# Nanobody variants against ribosomal protein bL21

The target was large ribosomal subunit protein bL21 from Candidatus Coatesbacteria.

Target sequence: MKAIVEIGGTQHIVEIGQEIVINRVEVPVGDDVVCDRVLGIIEDGDKVKVGKPVIEKSKVVFEVAEHIRGPKVIAFKFKKRKDYHKKKGHRQDLTRLKVKDIKV

Starting nanobody, numbered sequentially rather than by an antibody scheme: DVQLVESGGGLVQPGGSLRLSCAASGDIFSILLIGWYRQAPGKQRELVATIFSNGATYYADSVKGRFTISRDNAKNTVYLQMNSLRPEDTAVYYCNAILKTRSGKYGQYWGQGTLVTVSS

A model of the two together, with the target as the first chain:
């Protein structure tokens, strides 16, 4: 089961145990971040539910795994898109979150 | 491989209108949601409008009533009609989609962006 969430101003496809990186949130490492902006649920067998814009009473619980600075994870791989240069020369405070639970 | 290509950006006076297009192509089985983000200089990227596979739409409060998102499923194209434009709408506008590929994978894809400038 996967969820589509809006967190940190962007949308993510997540499943339990997956990690994402968003703009820094002021939550200590090990504490939870609850996201109630669940835009969709992708269940086994390709059963898909979408919101209007959110699915009521659904939540994704994240655990704060780490606070990091941008470009700590170096993407030295060549990308054929101009997006490769979007973040050049800028460092952002970021937070790595791990999906702890998806409540539907 | 999936590509999103934006077009329709440009320079417009306050109160004017623009229509952005985003053409989706490549290894696409179905689009769950597709829409528009924008990023002004020095600001975080923000969601502007989204259209869902069930036909539902979402608009940020700052654009509600002025912008209209629509979709042409036959062309895999989404449009953003932007009316009553204001200087604060100046940003790079990005198309974003969450979709299933023909191999069955769900993924998120971004376009390269199109610049919209609202200035006298």
């Amino acid at each position: 089961m996967k969820a589509i969430v809006e967190i940190g101003g962007t949308q993510h496809i997540v499943e339990i145990g997956q990690e994402i990186v968003i703009n820094r949130v002021e939550v200590p490492v090990g504490d939870d971040v609850v996201c109630d902006r669940v835009l969709g649920i992708i269940e086994d067998g390709d059963k898909v539910k979408v919101g209007k814009p959110v699915i009521e009473k659904s939540k994704v619980v994240f655990e704060v795994a780490e606070h990091i600075r941008g470009p700590k994870v170096i993407a030295f791989k060549f990308k054929k898109r101009k997006d490769y240069h979007k973040k050049k020369g800028h460092r952002q405070d970021l937070t790595r979150l791990k999906v702890k639970d998806i409540k539907v | 491989d999936v590509q999103l290509v934006e077009s329709g950006g440009g320079l417009v006076q306050p109160g004017g209108s623009l229509r952005l297009s985003c053409a989706a192509s490549g290894d696409i089985f179905s689009i769950l949601l597709i829409g528009w983000y924008r990023q002004a200089p020095g600001k975080q990227r923000e969601l502007v409008a989204t259209i869902f596979s069930n036909g539902a739409t979402y608009y940020a409060d700052s654009v509600k009533g002025r912008f209209t998102i629509s979709r042409d499923n036959a062309k895999n194209t989404v449009y953003l009609q932007m009316n009553s434009l204001r200087p604060e709408d100046t940003a790079v506008y990005y198309c974003n989609a969450i979709l299933k590929t023909r191999s069955g994978k769900y993924g998120q894809y971004w376009g390269q962006g199109t610049l919209v400038t609202v200035s006298s």

All structures and outcomes here were computational predictions, not assay measurements.

## Variant 1: positions 56 and 108

Changing A to N at position 56 (CDR2) and Q to D at position 108 (CDR3) was computed to be unfavorable. Neither the starting nanobody nor this variant docked reliably, so contacts could not explain the result. The starting design remained the parent sequence.

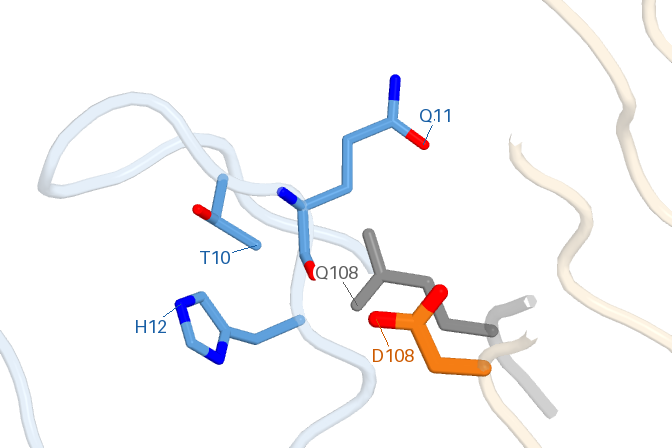
Q to D at position 108 near target T10, Q11 and H12, with the old side chain gray, the new one orange and target residues blue. In every panel, a dashed line is a polar contact in that particular model; a bond that most other predictions lack is treated as absent in the text.

## Variant 2: positions 33 and 98

With L to R at position 33 (CDR1) and I to L at position 98 (CDR3), the nanobody underperformed in silico. Its placement on the target was still uncertain, leaving no structural explanation. Neither substitution was kept.

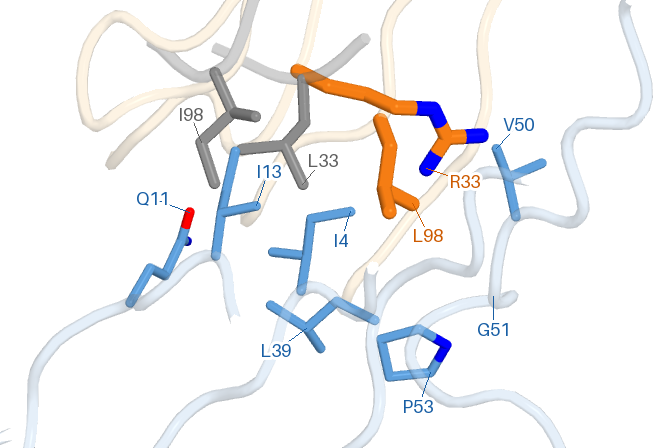
L to R at position 33 and I to L at position 98, with target I4, Q11, I13 and L39.

## Variant 3: positions 52 and 58

The CDR2 substitutions F to L at position 52 and Y to M at position 58 were computed to be strongly favorable. A well-defined complex emerged, with binder L52 against target V50, G51 and P53, and binder M58 against target L39 and P53. Flexible aliphatic side chains may have fitted this nonpolar patch better than rigid rings, although their separate effects were unknown. This became the parent sequence.

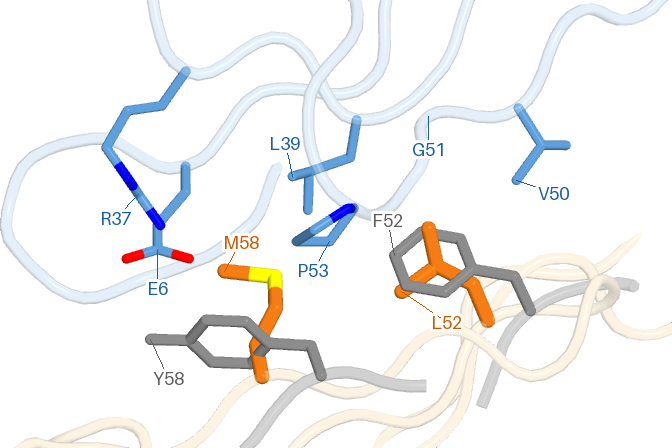
F to L at position 52 and Y to M at position 58, with target L39, V50, G51 and P53.

## Variant 4: positions 100 and 107

Replacing K with G at position 100 and G with E at position 107, both in CDR3, was computed to be strongly unfavorable. Binder K100 had formed a salt bridge with target D46, while binder G107 had grazed target I13. The variant no longer docked convincingly, perhaps through losing the charge pair or placing an acid near a hydrophobic residue. It was discarded.

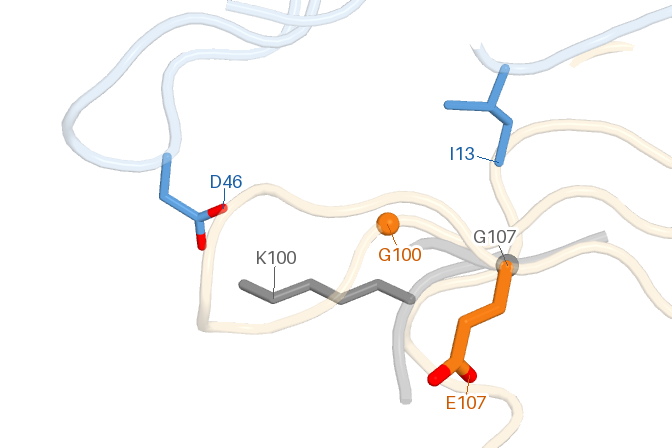
K to G at position 100 and G to E at position 107, overlaid on the earlier pose with target I13 and D46.

## Variant 5: positions 52 and 56

A variant with L to F at position 52 and A to N at position 56 underperformed badly in silico. Binder F52 reached target L39 and kept V50 and P53, but lost G51. Binder N56 retained alanine's contact with target K52 but not with P53. The larger side chains may have fitted this target loop less closely, and framework contacts with target Q11 also shifted. The parent sequence stood.

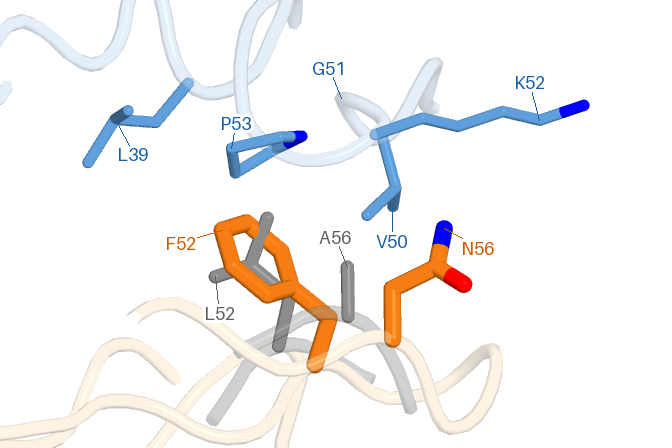
L to F at position 52 and A to N at position 56, with target L39 and V50 through P53.

## Variant 6: positions 96 and 108

In CDR3, N to T at position 96 with Q to N at position 108 outperformed the parent sequence in silico. Binder N96 had only brushed target Q11, whereas T96 packed and hydrogen-bonded there. Binder N108 preserved glutamine's bond to the backbone of that residue and added a side-chain bond.

Binder Y37 also settled against target G9 and Q11 and moved its backbone-directed bond from Q11 to T10, while binder L47 and T50 lost contact with target Q11. Short polar side chains plausibly suited this strand's hydrogen-bonding groups. Both substitutions were carried forward.

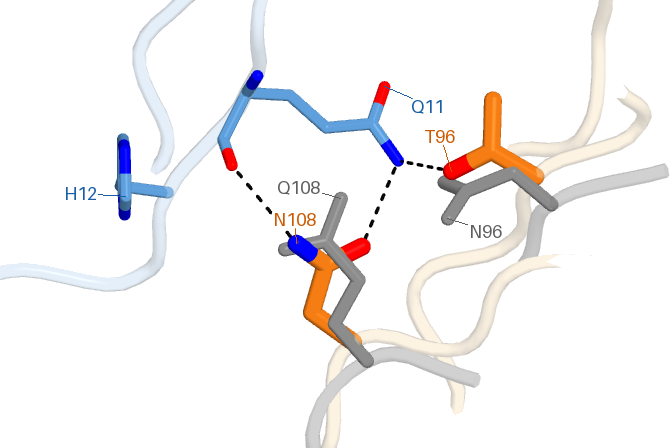
N to T at position 96 and Q to N at position 108, with target Q11 and H12.

## Variant 7: positions 52 and 96

Combining L to F at position 52 with T to N at position 96 was computed to be highly unfavorable. Binder N96 bonded to and packed against target Q11, as threonine had. Binder F52, however, exchanged target V50 and G51 for L39, keeping only P53 of its former partners. Binder A56 lost target P53, and binder Y37 and R45 lost bonds to the target backbone. Together with variant 5, this suggested that the ring fitted poorly, though it was not tested alone. Both reversions were dropped.

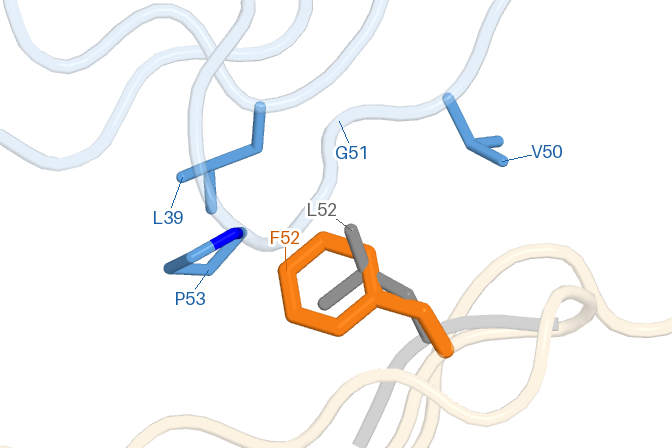
L to F at position 52, with target L39, V50, G51 and P53.

## Variant 8: positions 53 and 98

The pairing of S to V at position 53 (CDR2) and I to Y at position 98 fell far below the parent sequence in silico. Binder S53 had hardly met target V50, but binder I98 had nestled against target I4, Q11 and I13. No dependable complex was predicted afterward, possibly because tyrosine was too bulky for that site. The variant was set aside.

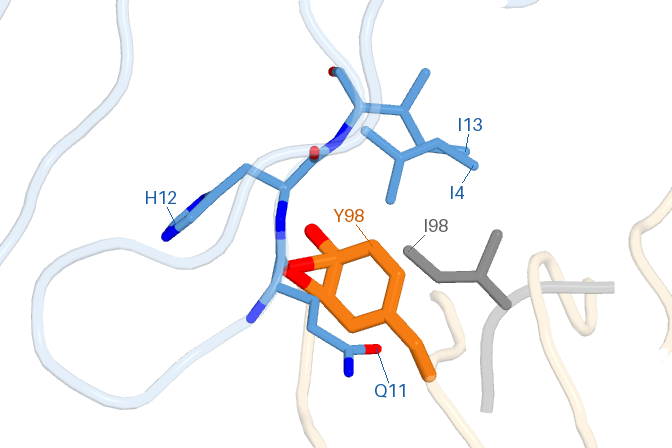
I to Y at position 98, with target I4, Q11, H12 and I13.

## Variant 9: positions 96 and 98

Substituting T to R at position 96 and I to V at position 98 was also computed to be strongly unfavorable. Binder R96 still lay against target Q11 but bonded to its backbone instead. Binder V98, one carbon smaller than isoleucine, retained target I13 and lost I4 and Q11. Binder L32 gained target I4 and I42, while binder L33 lost target L39. An underfilled hydrophobic site or crowding by arginine could have been responsible. Neither change was retained.

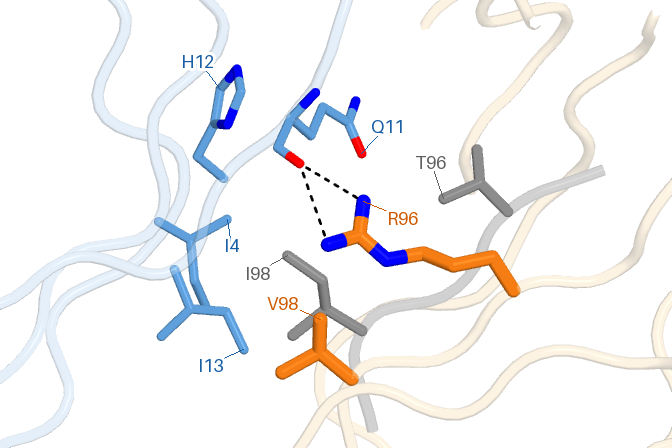
T to R at position 96 and I to V at position 98, with target I4, Q11 and I13.

## Variant 10: positions 32 and 98

With L to G at position 32 (CDR1) and I to K at position 98, the design underperformed by a wide margin in silico. Glycine removed the side chain that had rested on target V48, and lysine brought a charge to the site by target I4 and I13. Either could explain why the docking became uncertain. The parent sequence was unchanged.

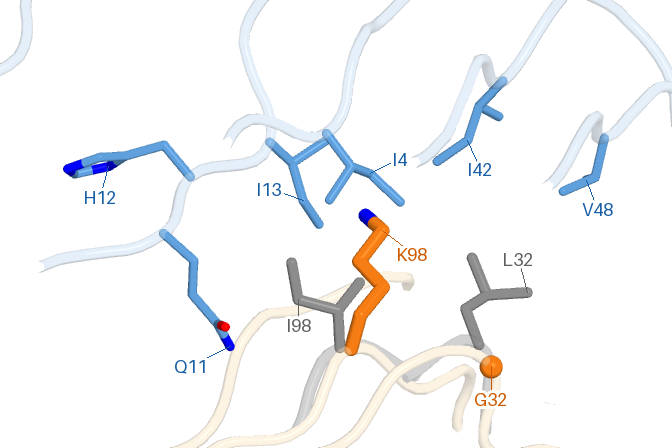
L to G at position 32 and I to K at position 98, overlaid on the earlier pose with target I4, I13 and V48.

## Variant 11: positions 52 and 57

In CDR2, L to P at position 52 with T to A at position 57 was computed to be unfavorable. Binder P52 kept target V50 but lost G51 and P53, and binder A56 also lost target P53. Position 57 skimmed that target proline both before and after. The short, constrained side chain at 52 probably covered too little of the loop. The pair was not kept.

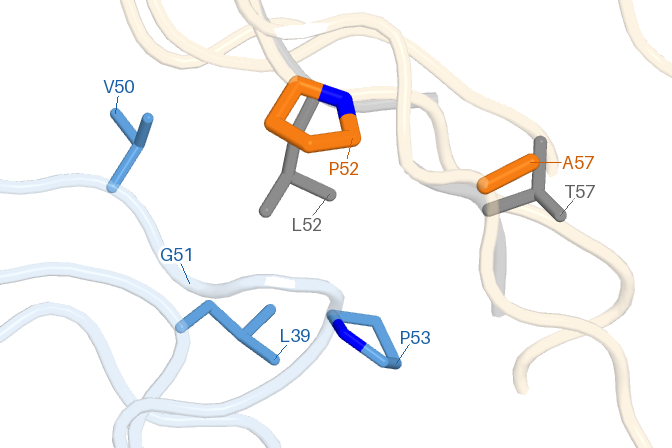
L to P at position 52 and T to A at position 57, with target V50, G51 and P53.

## Variant 12: positions 34 and 106

The variant carrying I to T at position 34 (CDR1) and Y to F at position 106 (CDR3) outperformed the parent sequence in silico. Position 34 had no consistent target contact in either form. Binder Y106 had packed against target I42, while F106 extended to D46 and V48 as well. Removing the hydroxyl may have let the ring settle further onto this largely nonpolar surface, though an indirect effect of T34 remained possible. Binder Q39 gained a hydrogen bond to target Q92, and binder T96 stopped packing against target Q11. This became the parent sequence.

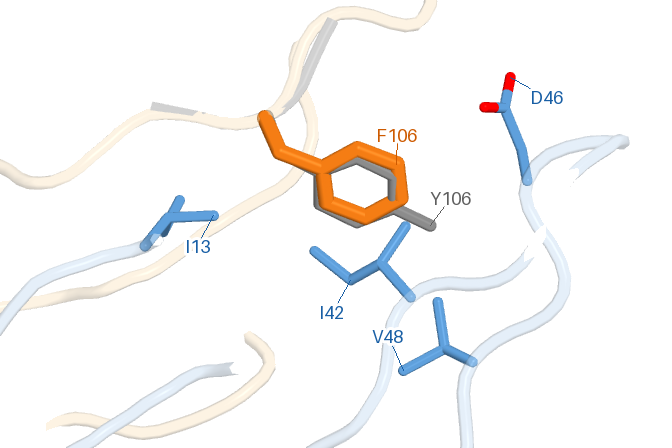
Y to F at position 106, with target I13, I42, D46 and V48.

## Variant 13: positions 33 and 108

Changing L to F at position 33 and N to S at position 108 was computed to be sharply unfavorable. Binder L33 had leaned on target L39, and binder N108 had bonded to the backbone and side chain of target Q11. The variant had no reliable docked position, perhaps because the ring was too large or serine too short to bridge those groups. It was discarded.

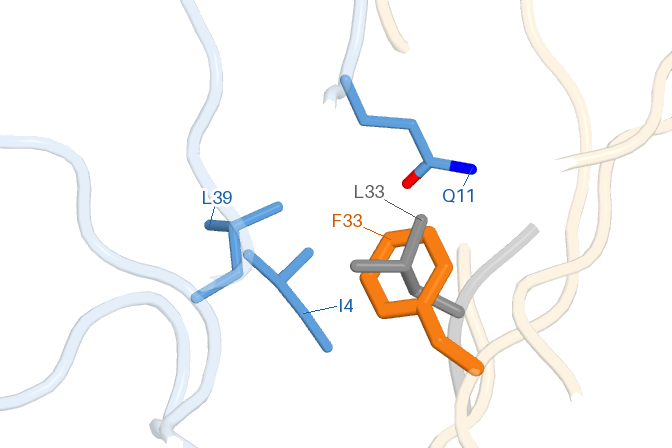
L to F at position 33, with target I4, Q11 and L39.

## Variant 14: positions 58 and 106

Together, M to N at position 58 and F to Y at position 106 underperformed in silico. Binder M58 had spanned target E6, L39 and P53, but the shorter, polar N58 reached only P53. Binder Y106 kept target I42 and V48 and hydrogen-bonded to D46 instead of packing there. Lost nonpolar coverage may have outweighed the new bond. The parent sequence stayed in place.

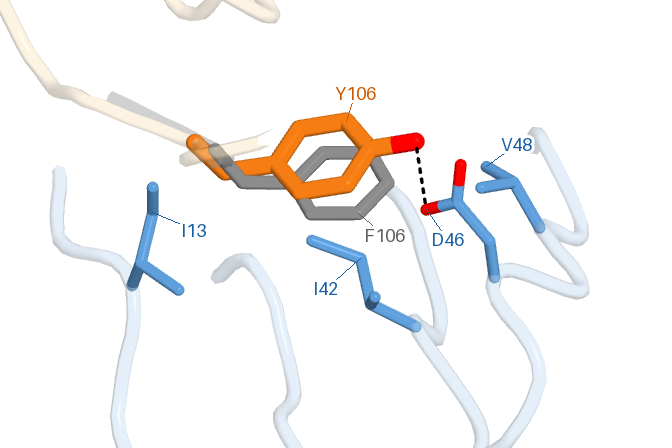
F to Y at position 106, with target I13, I42, D46 and V48.

## Variant 15: positions 57 and 96

The substitutions T to V at position 57 and T to A at position 96 were computed to be roughly neutral. Position 57 remained at the fringe of target P53. Binder A96 packed against target Q11 and bonded to it through its own backbone, while binder Y37 lost its bond to the target T10 backbone. The threonine hydroxyl at 96 therefore seemed dispensable. The parent sequence was retained.

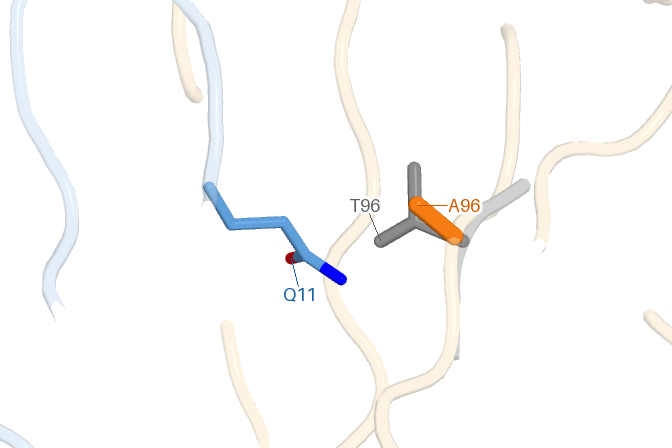
T to A at position 96, with target Q11.

## Variant 16: positions 53 and 57

With S to G at position 53 and T to F at position 57, performance in silico was essentially unchanged. Before and after, these positions only grazed target V50 and P53, respectively, which probably explained their tolerance of such different sizes. Neither substitution was adopted.

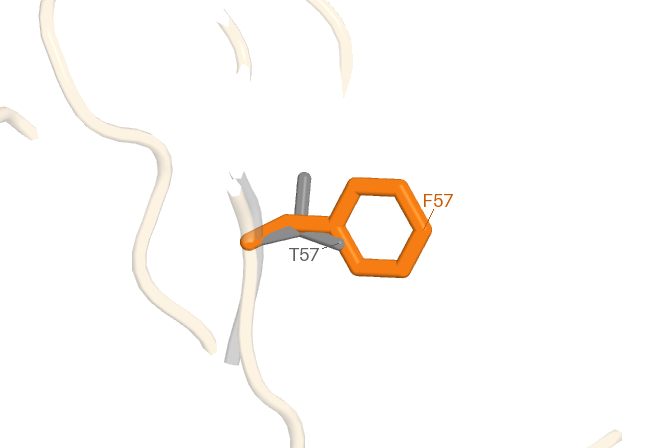
T to F at position 57, with no target residue close enough to be drawn.

## Final design and target preferences

Variant 12 was the best overall, far outperforming the start in silico with a confidently predicted interface. It carried the substitutions from variants 3, 6 and 12.

Final sequence: DVQLVESGGGLVQPGGSLRLSCAASGDIFSILLTGWYRQAPGKQRELVATILSNGATMYADSVKGRFTISRDNAKNTVYLQMNSLRPEDTAVYYCTAILKTRSGKFGNYWGQGTLVTVSS

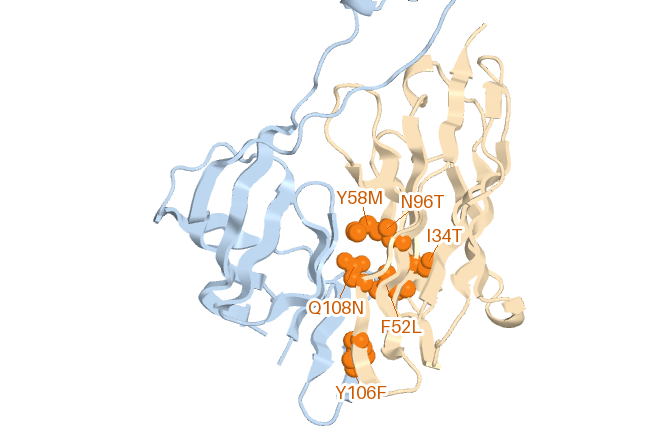
The final complex, with the target pale blue, the binder pale orange and side chains that differ from the start as orange spheres.

The predictions favored nonpolar side chains of matched size: binder L52 and M58 around target L39 and V50 to P53, binder I98 against target I4 and I13, and binder F106 over target I42 and V48. Binder L32, L33 and A56 added packing. Along target G9 to Q11, they favored hydrogen-bonding partners, supplied by binder N108 and framework Y37 and R45, with a small residue at 96. Binder positions 53 and 57 appeared permissive.

Because substitutions came in pairs, individual effects remained inferences. The predictions argued against F or P at binder position 52, a short polar residue at 58, larger, smaller or charged replacements for I98, and changes that stripped hydrophobic contacts or the bonds from N108 to target Q11.